Q: The target is a bacterial glyoxalase: MGQLHHGFNYIELPSTNNAAMKQFYGAAFGWTFEDWGPTYVAIHVAGVDGGFDQESDRKPSDQGSLVILYSDDLLASEASIRSAGAEVSMPAYDFPGGRRFHFKDPSGNELAVWSAKPVMEAEG

The starting nanobody, numbered sequentially along its chain, is: QVQLVESGGGLVQAGGSLRLSCAASGYTGSIDSMGWYRQAPGKERELVAGIVFSDGKTYYADSVKGRFTISRDNAKNTVYLQMNSLKPEDTAVYYCAAFVGVSAAKSYWGQGTQVTVSS

Here is the predicted structure of the unmutated complex.
């Protein structure tokens, strides 16, 4: 998709260790990366581009804006997060029409992942 | 702000029925779904029944399928839980919840209503 005028376009995450961040997000979600010098990593994912900034004036946070990823298989994604070594800060919980969990990345940023619950019994 | 008020709880014999009501007030136009949760002593709170407002689809925990029915009165921003064939294991505090955003970005909760099913 091309750039949308005034649309969401790029997400920068402050990082305490870009090598750890690449290892985590690569293992957990299959993200790919390009180094832009020794302290910045460009993130290549479907949809919105991003970066890890190891010299950011912004601090990693669990109290700022929440980046939410979508998953086709939430429990598989939660297992991948745990195998990659991240802290699950809020285990998967159910709500009408979906499920969602939260995690902290190696730098301490909190993100969430959600999935639409498969329609297994629609009765209305 | 959204406020939720539950009613209809009480004591009932096994095999009996209760109808819970949850009236939503305040800024209700942003609600995407509502549901009923329950929490028994020593257990985690669980989703029992839910309804998505955009398409009217309903969802039920396996333990209540065929016995409980969630419904909505669109004109009054009220959801109901018809609980039939009640069992002692249905004893719990029942909470109404309302959710804003398809990923449940915001949630609002009632104070809960006790349902006690005696054998």
């Amino acid at each position: 998709m091309g750039q949308l005028h005034h649309g969401f376009n790029y997400i920068e995450l402050p990082s305490t260790n870009n090598a750890a961040m690449k290892q985590f997000y690569g293992a957990a979600f299959g993200w790919t990366f390009e180094d832009w010098g020794p302290t910045y990593v460009a993130i290549h994912v479907a949809g919105v581009d991003g970066g890890f900034d190891q010299e950011s004036d912004r601090k990693p946070s669990d109290q700022g804006s929440l980046v939410i990823l979508y998953s086709d298989d939430l429990l598989a994604s939660e297992a991948s997060i745990r195998s990659a070594g991240a802290e699950v800060s809020m285990p998967a919980y159910d709500f009408p029409g979906g499920r969602r969990f939260h995690f902290k990345d190696p730098s301490g940023n909190e993100l969430a992942v959600w999935s639409a619950k498969p329609v297994m019994e629609a009765e209305g | 702000q959204v406020q939720l008020v539950e009613s209809g709880g009480g004591l009932v014999q096994a095999g009996g029925s209760l109808r819970l009501s949850c009236a939503a007030s305040g800024y209700t136009g942003s609600i995407d779904s509502m549901g009923w949760y329950r929490q028994a002593p020593g257990k985690e709170r669980e989703l029992v029944a839910g309804i998505v407002f955009s398409d009217g689809k309903t969802y039920y925990a396996d333990s209540v399928k065929g016995r409980f029915t969630i419904s909505r009165d669109n004109a009054k921003n009220t959801v109901y839980l018809q609980m039939n064939s009640l069992k002692p294991e249905d004893t719990a505090v029942y909470y109404c919840a309302a959710f804003v955003g398809v990923s449940a970005a915001k949630s609002y909760w009632g104070q809960g209503t006790q349902v006690t099913v005696s054998s």

All structures and binding outcomes here are computed rather than measured.

Q: Binder M34 in CDR1 grazes target P96, and K57 in CDR2 rests against target A122. Which way does M34I+K57R move predicted binding?

A: Neither way appreciably, so the parent stays. I34 still grazes P96, R57 only brushes target A122 and G124, and binder Y59 leaves target G97. Both edits keep the side chain's general character, which may explain the tie.

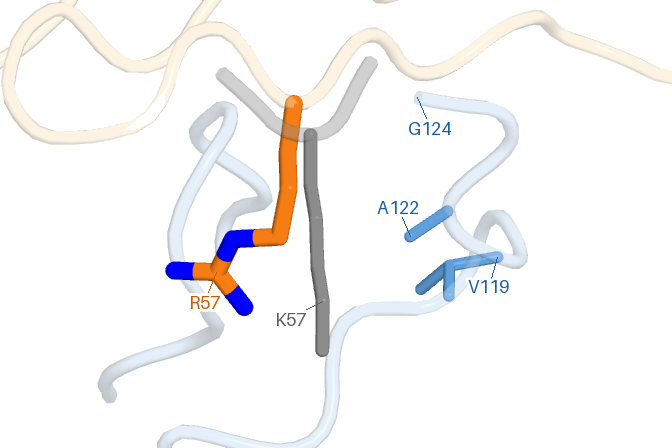
K57R near target V119, A122 and G124, with the old side chain gray, the new one orange and target residues blue. Each close-up shows one of several predicted models, with close polar atoms joined by dashes; some don't hold up in repeat predictions, and the text doesn't count them.

Q: Binder S33 sits against target P96, which G50 in CDR2 just reaches. Does S33G+G50N do anything to binding?

A: Yes, it greatly weakens predicted binding, and no reliable pose emerges. Removing serine may cost packing, or asparagine may crowd the proline ring.

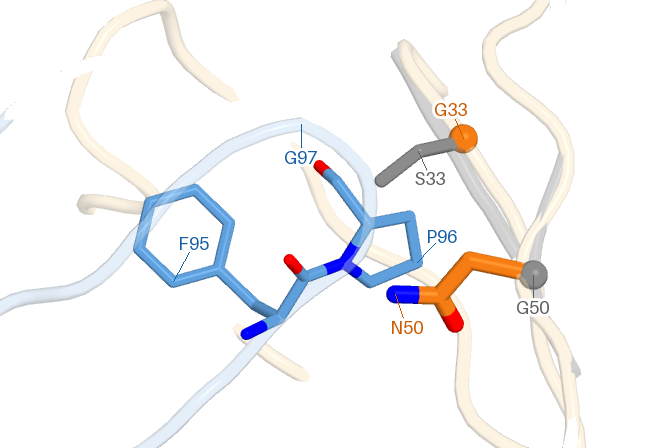
S33G+G50N laid onto the parent's pose, with target F95, P96 and G97.

Q: Binder G35 lightly touches target P96, and Y59 in CDR2 lies against target G97. Is G35D+Y59G an upgrade over the parent?

A: No, it's a large predicted downgrade, with no dependable pose. A charge beside nonpolar P96 and the loss of an aromatic ring could each be responsible.

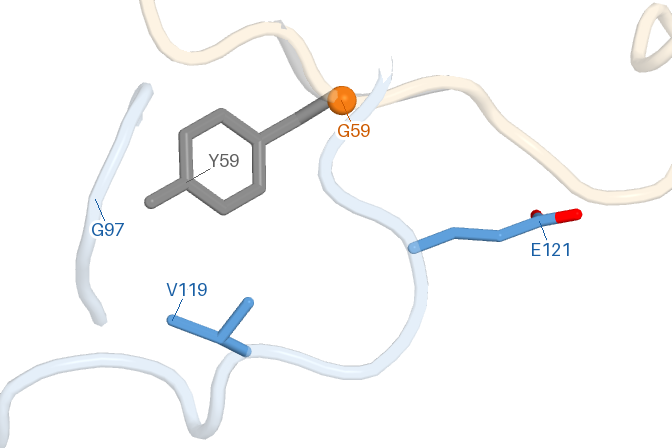
Y59G laid onto the parent's pose, with target G97, V119 and E121.

Q: G35N+V102I changes that same glycine and a CDR3 valine that contacts target W114. Where does binding go?

A: Sharply downward in the prediction, with the pose unresolved. Both edits add bulk, so crowding is plausible at either site.

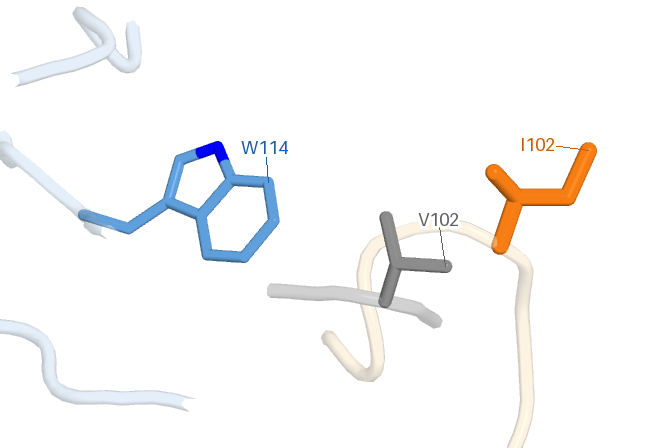
V102I laid onto the parent's pose, with target W114.

Q: Binder V52 in CDR2 touches target P96, while F99 in CDR3 covers target F95 and P96. Does V52W+F99I have any effect?

A: Yes, modelled binding is much weaker, and the placement is uncertain. Tryptophan may be too large, and isoleucine lacks the flat face that phenylalanine offers those rings.

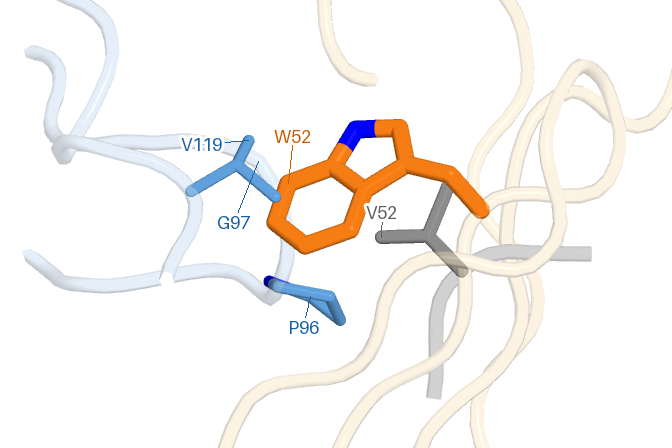
V52W with target P96, G97 and V119.

Q: Does V52T+A104P beat the parent? Binder V52 meets target P96, and A104 in CDR3 meets target F95.

A: No, it's predicted to be far worse, without a trustworthy pose. Threonine puts a hydroxyl into a nonpolar contact and proline constrains the loop; either might do the damage.

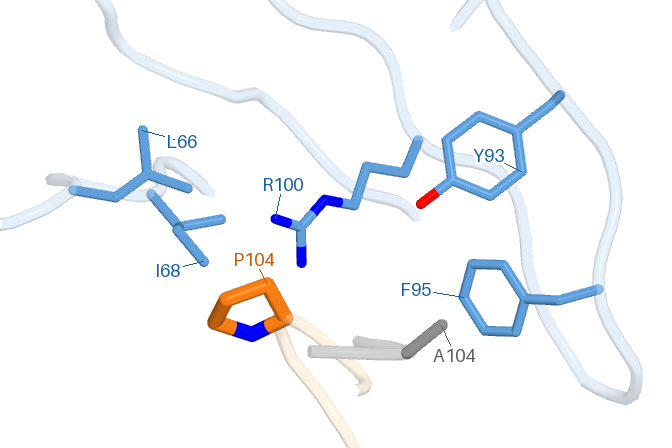
A104P laid onto the parent's pose, with target L66, I68, Y93, F95 and R100.

Q: Binder M34 skims target P96, and T58 in CDR2 hydrogen-bonds to the backbone of target E123. What direction does M34I+T58G take?

A: Upward: predicted binding improves greatly, making this the parent. I34 still skims P96, while G58 and binder Y60 bond backbone to backbone with target E123 and E121, respectively. Binder K57 leaves target A122, and Y59 trades target G97 for P118, M120, E121 and A122. Glycine may let the target's tail settle alongside CDR2, though neither edit appears alone.

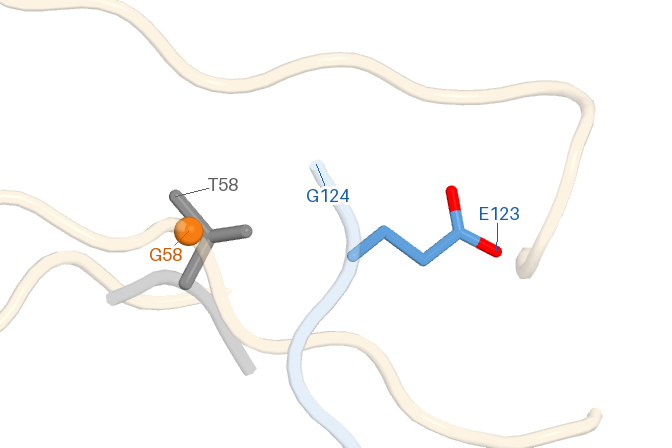
T58G with target E123 and G124.

Q: In this parent, binder A104 touches target F95 and hydrogen-bonds through its backbone to target Y93. Does A104P alone change anything?

A: Yes, it weakens computed binding greatly. P104 keeps the F95 contact but loses the Y93 bond, and binder S103 loses a hydrogen bond to target R100. Proline has no backbone NH to donate and restricts the loop's shape, which probably explains both losses.

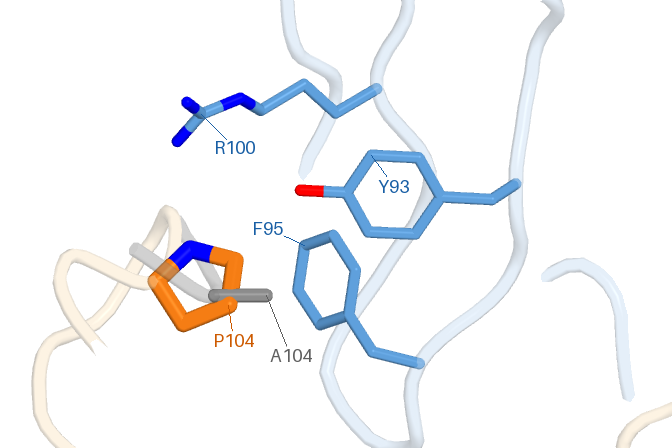
A104P with target Y93, F95 and R100.

Q: Is G58Y+A104P an upgrade? Binder G58 has its backbone bond with target E123, and A104 engages target Y93 and F95.

A: No, it's a steep predicted downgrade. Y58 keeps the E123 bond, and binder D62 moves away from the like charge of target E121. P104 stays on F95 and gains a backbone bond to target R100, but the Y93 bond and an S103 bond to R100 disappear again. Proline alone could account for the drop.

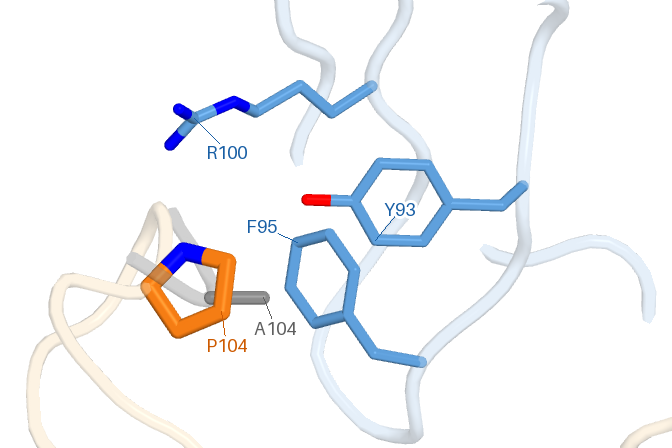
A104P with target Y93, F95 and R100.

Q: Binder I34 brushes target P96, and Y59 spreads across target P118, M120, E121 and A122. Which way does I34M+Y59L shift binding?

A: No real shift is predicted, and the parent stays. M34 brushes P96 too, L59 holds only M120 and A122, and binder G58 loses its bond with target E123. The contacts don't explain the tie, though leucine may preserve the packing that matters.

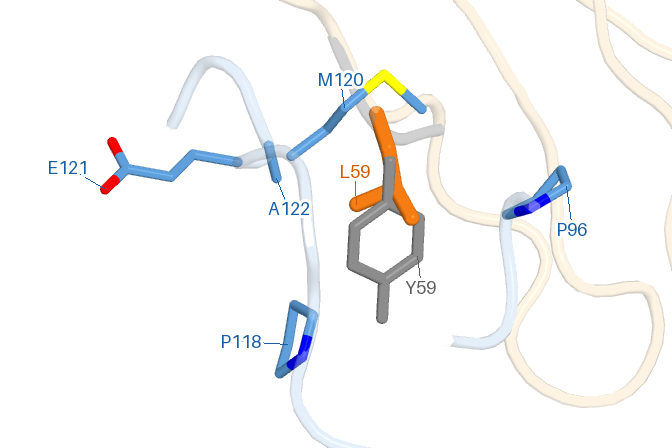
Y59L with target P96, P118, M120, E121 and A122.

Q: Binder S33 presses on target P96, and G35 only just meets it. Does S33I+G35M affect binding?

A: Yes, predicted binding is far weaker, with no convincing pose. Hydrophobic groups can suit a proline ring, but there may be no room for these larger ones.

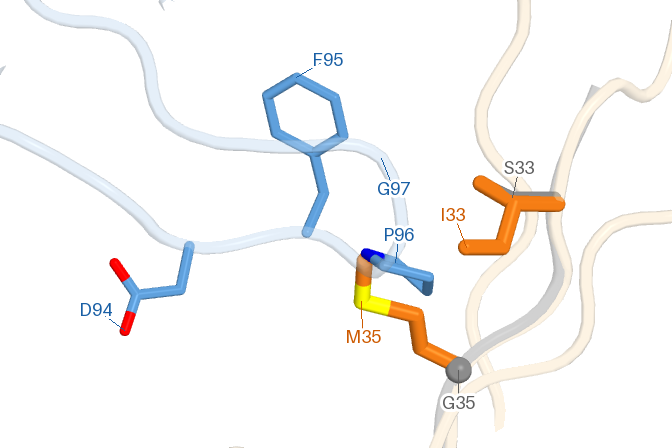
S33I+G35M laid onto the parent's pose, with target D94, F95, P96 and G97.

Q: Binder A105 in CDR3 makes glancing contact with target R100. Is A105S a step up?

A: Yes, it's a predicted upgrade and becomes the parent. S105 hydrogen-bonds to R100, so the likely benefit is a small polar partner for the arginine.

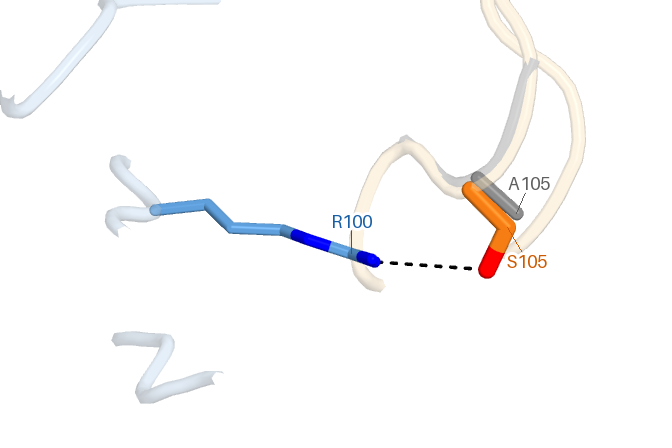
A105S with target R100.

Q: Binder G29 in CDR1 has no lasting target contact. S103 bonds to target R100 through backbone and side chain, and touches target W114. How does binding move with G29S+S103T?

A: Upward: modelled binding improves, and both edits carry forward. S29 still has no regular partner, T103 keeps serine's contacts, and binder S105 loses its R100 bond. The contacts don't explain the gain; either edit might steady its loop.

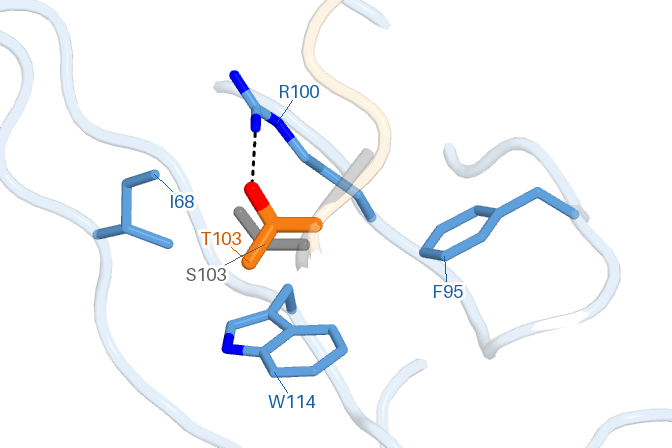
S103T with target I68, F95, R100 and W114.

Q: Binder G35 still just grazes target P96. Does G35S by itself do anything?

A: Yes, it severely weakens predicted binding, leaving no credible pose. Even a small side chain seems not to fit, consistent with the losses in variants carrying aspartate, asparagine or methionine here.

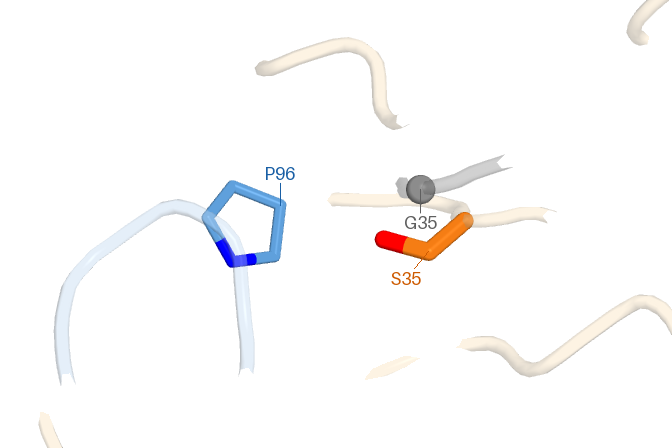
G35S with target P96.

Q: Binder Y59 lies along target P118, M120, E121 and A122, while A104 engages target Y93 and F95. Is Y59N+A104L an upgrade?

A: No, it's a major computed downgrade, with the pose in doubt. Asparagine gives up hydrophobic surface, and leucine may overfill the space beside F95; their effects can't be separated.

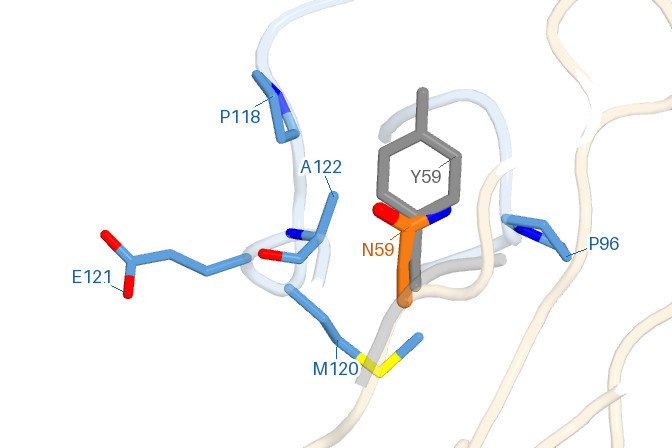
Y59N with target P96, P118, M120, E121 and A122.

Q: Binder G58 pairs with the backbone of target E123, and V102 leans on target W114. What is the direction for G58L+V102A?

A: Downward: predicted binding deteriorates. L58 keeps its bond, but A102 only grazes target F95 and W114. Binder Y60 loses its bond with target E121, D62 moves away from that glutamate, and Y59 gains target P96. Thinner packing on W114 or a displaced target tail could be the cause.

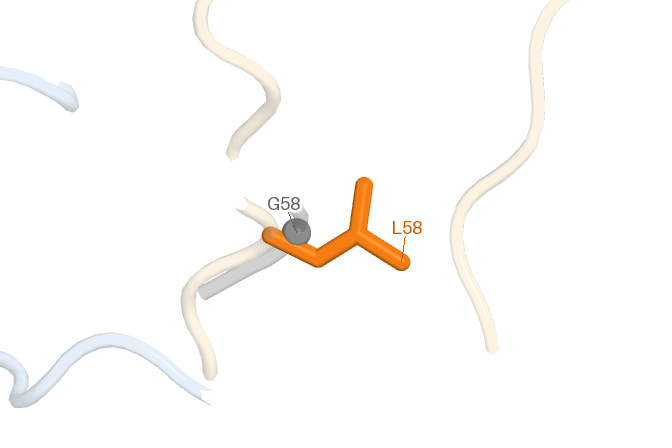
G58L, with no target residue near enough to draw.

Q: Binder V102 and T103 both contact target W114, and T103 also bonds to target R100. Does V102L+T103S make a difference?

A: Yes, predicted binding is much weaker. The same contacts persist, so they don't explain it. Serine served at 103 in earlier parents, which casts suspicion on leucine's shape without isolating it.

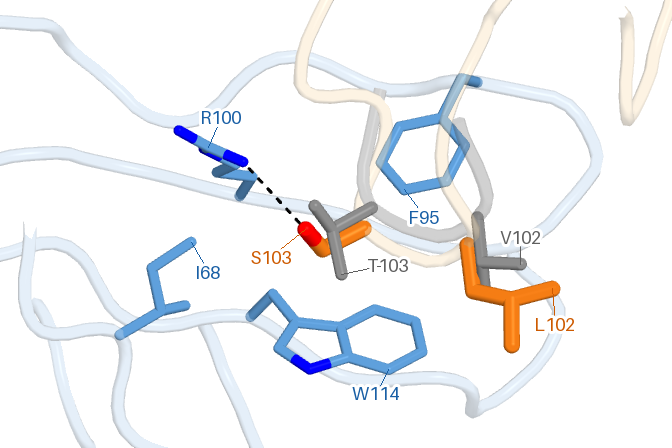
V102L+T103S with target I68, F95, R100 and W114.

Q: Which design is best overall?

A: The one carrying G29S+M34I+T58G+S103T+A105S, with a confidently modelled interface and far better predicted binding than the start: QVQLVESGGGLVQAGGSLRLSCAASGYTSSIDSIGWYRQAPGKERELVAGIVFSDGKGYYADSVKGRFTISRDNAKNTVYLQMNSLKPEDTAVYYCAAFVGVTASKSYWGQGTQVTVSS

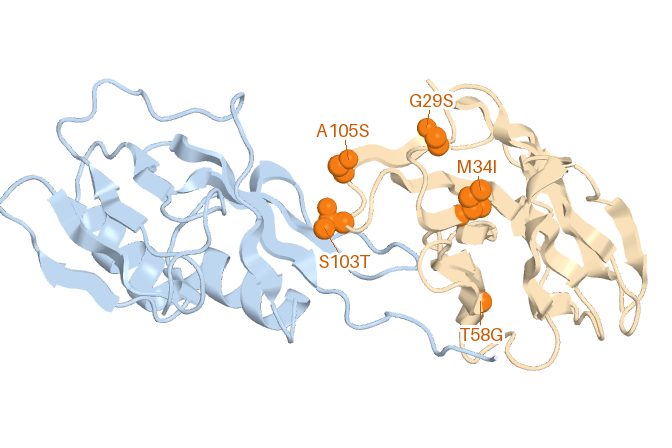
The final complex, with the target pale blue, the binder pale orange and side chains that differ from the start as orange spheres.

Q: What does this target want from a binder?

A: The predictions favor a close fit around target D94, F95 and P96. Binder Y37 bonds to the D94 backbone, L47 packs against D94 and F95, and aromatic F99 covers F95 and P96. Small S33 and V52 flank P96, with glycine best at 35.

At target R100 and W114, they favor valine at binder 102 and a small hydroxyl side chain at 103, threonine in the best design. Alanine at 104 meets target F95 and bonds through its backbone to Y93. Serine helps at 105, although its R100 bond does not persist.

Along the target's tail, they favor backbone pairing from binder G58 and Y60, with hydrophobic bulk at 59, tyrosine or apparently leucine. Binder K65 forms a salt bridge with target E121, though D62 puts a like charge nearby.

The clearest things to avoid are a side chain at binder 35 and proline at 104. Added bulk at 33, 50, 52 or 104, replacing F99 or V102, and small residues at 59 also look unfavorable, but that evidence comes only from paired edits.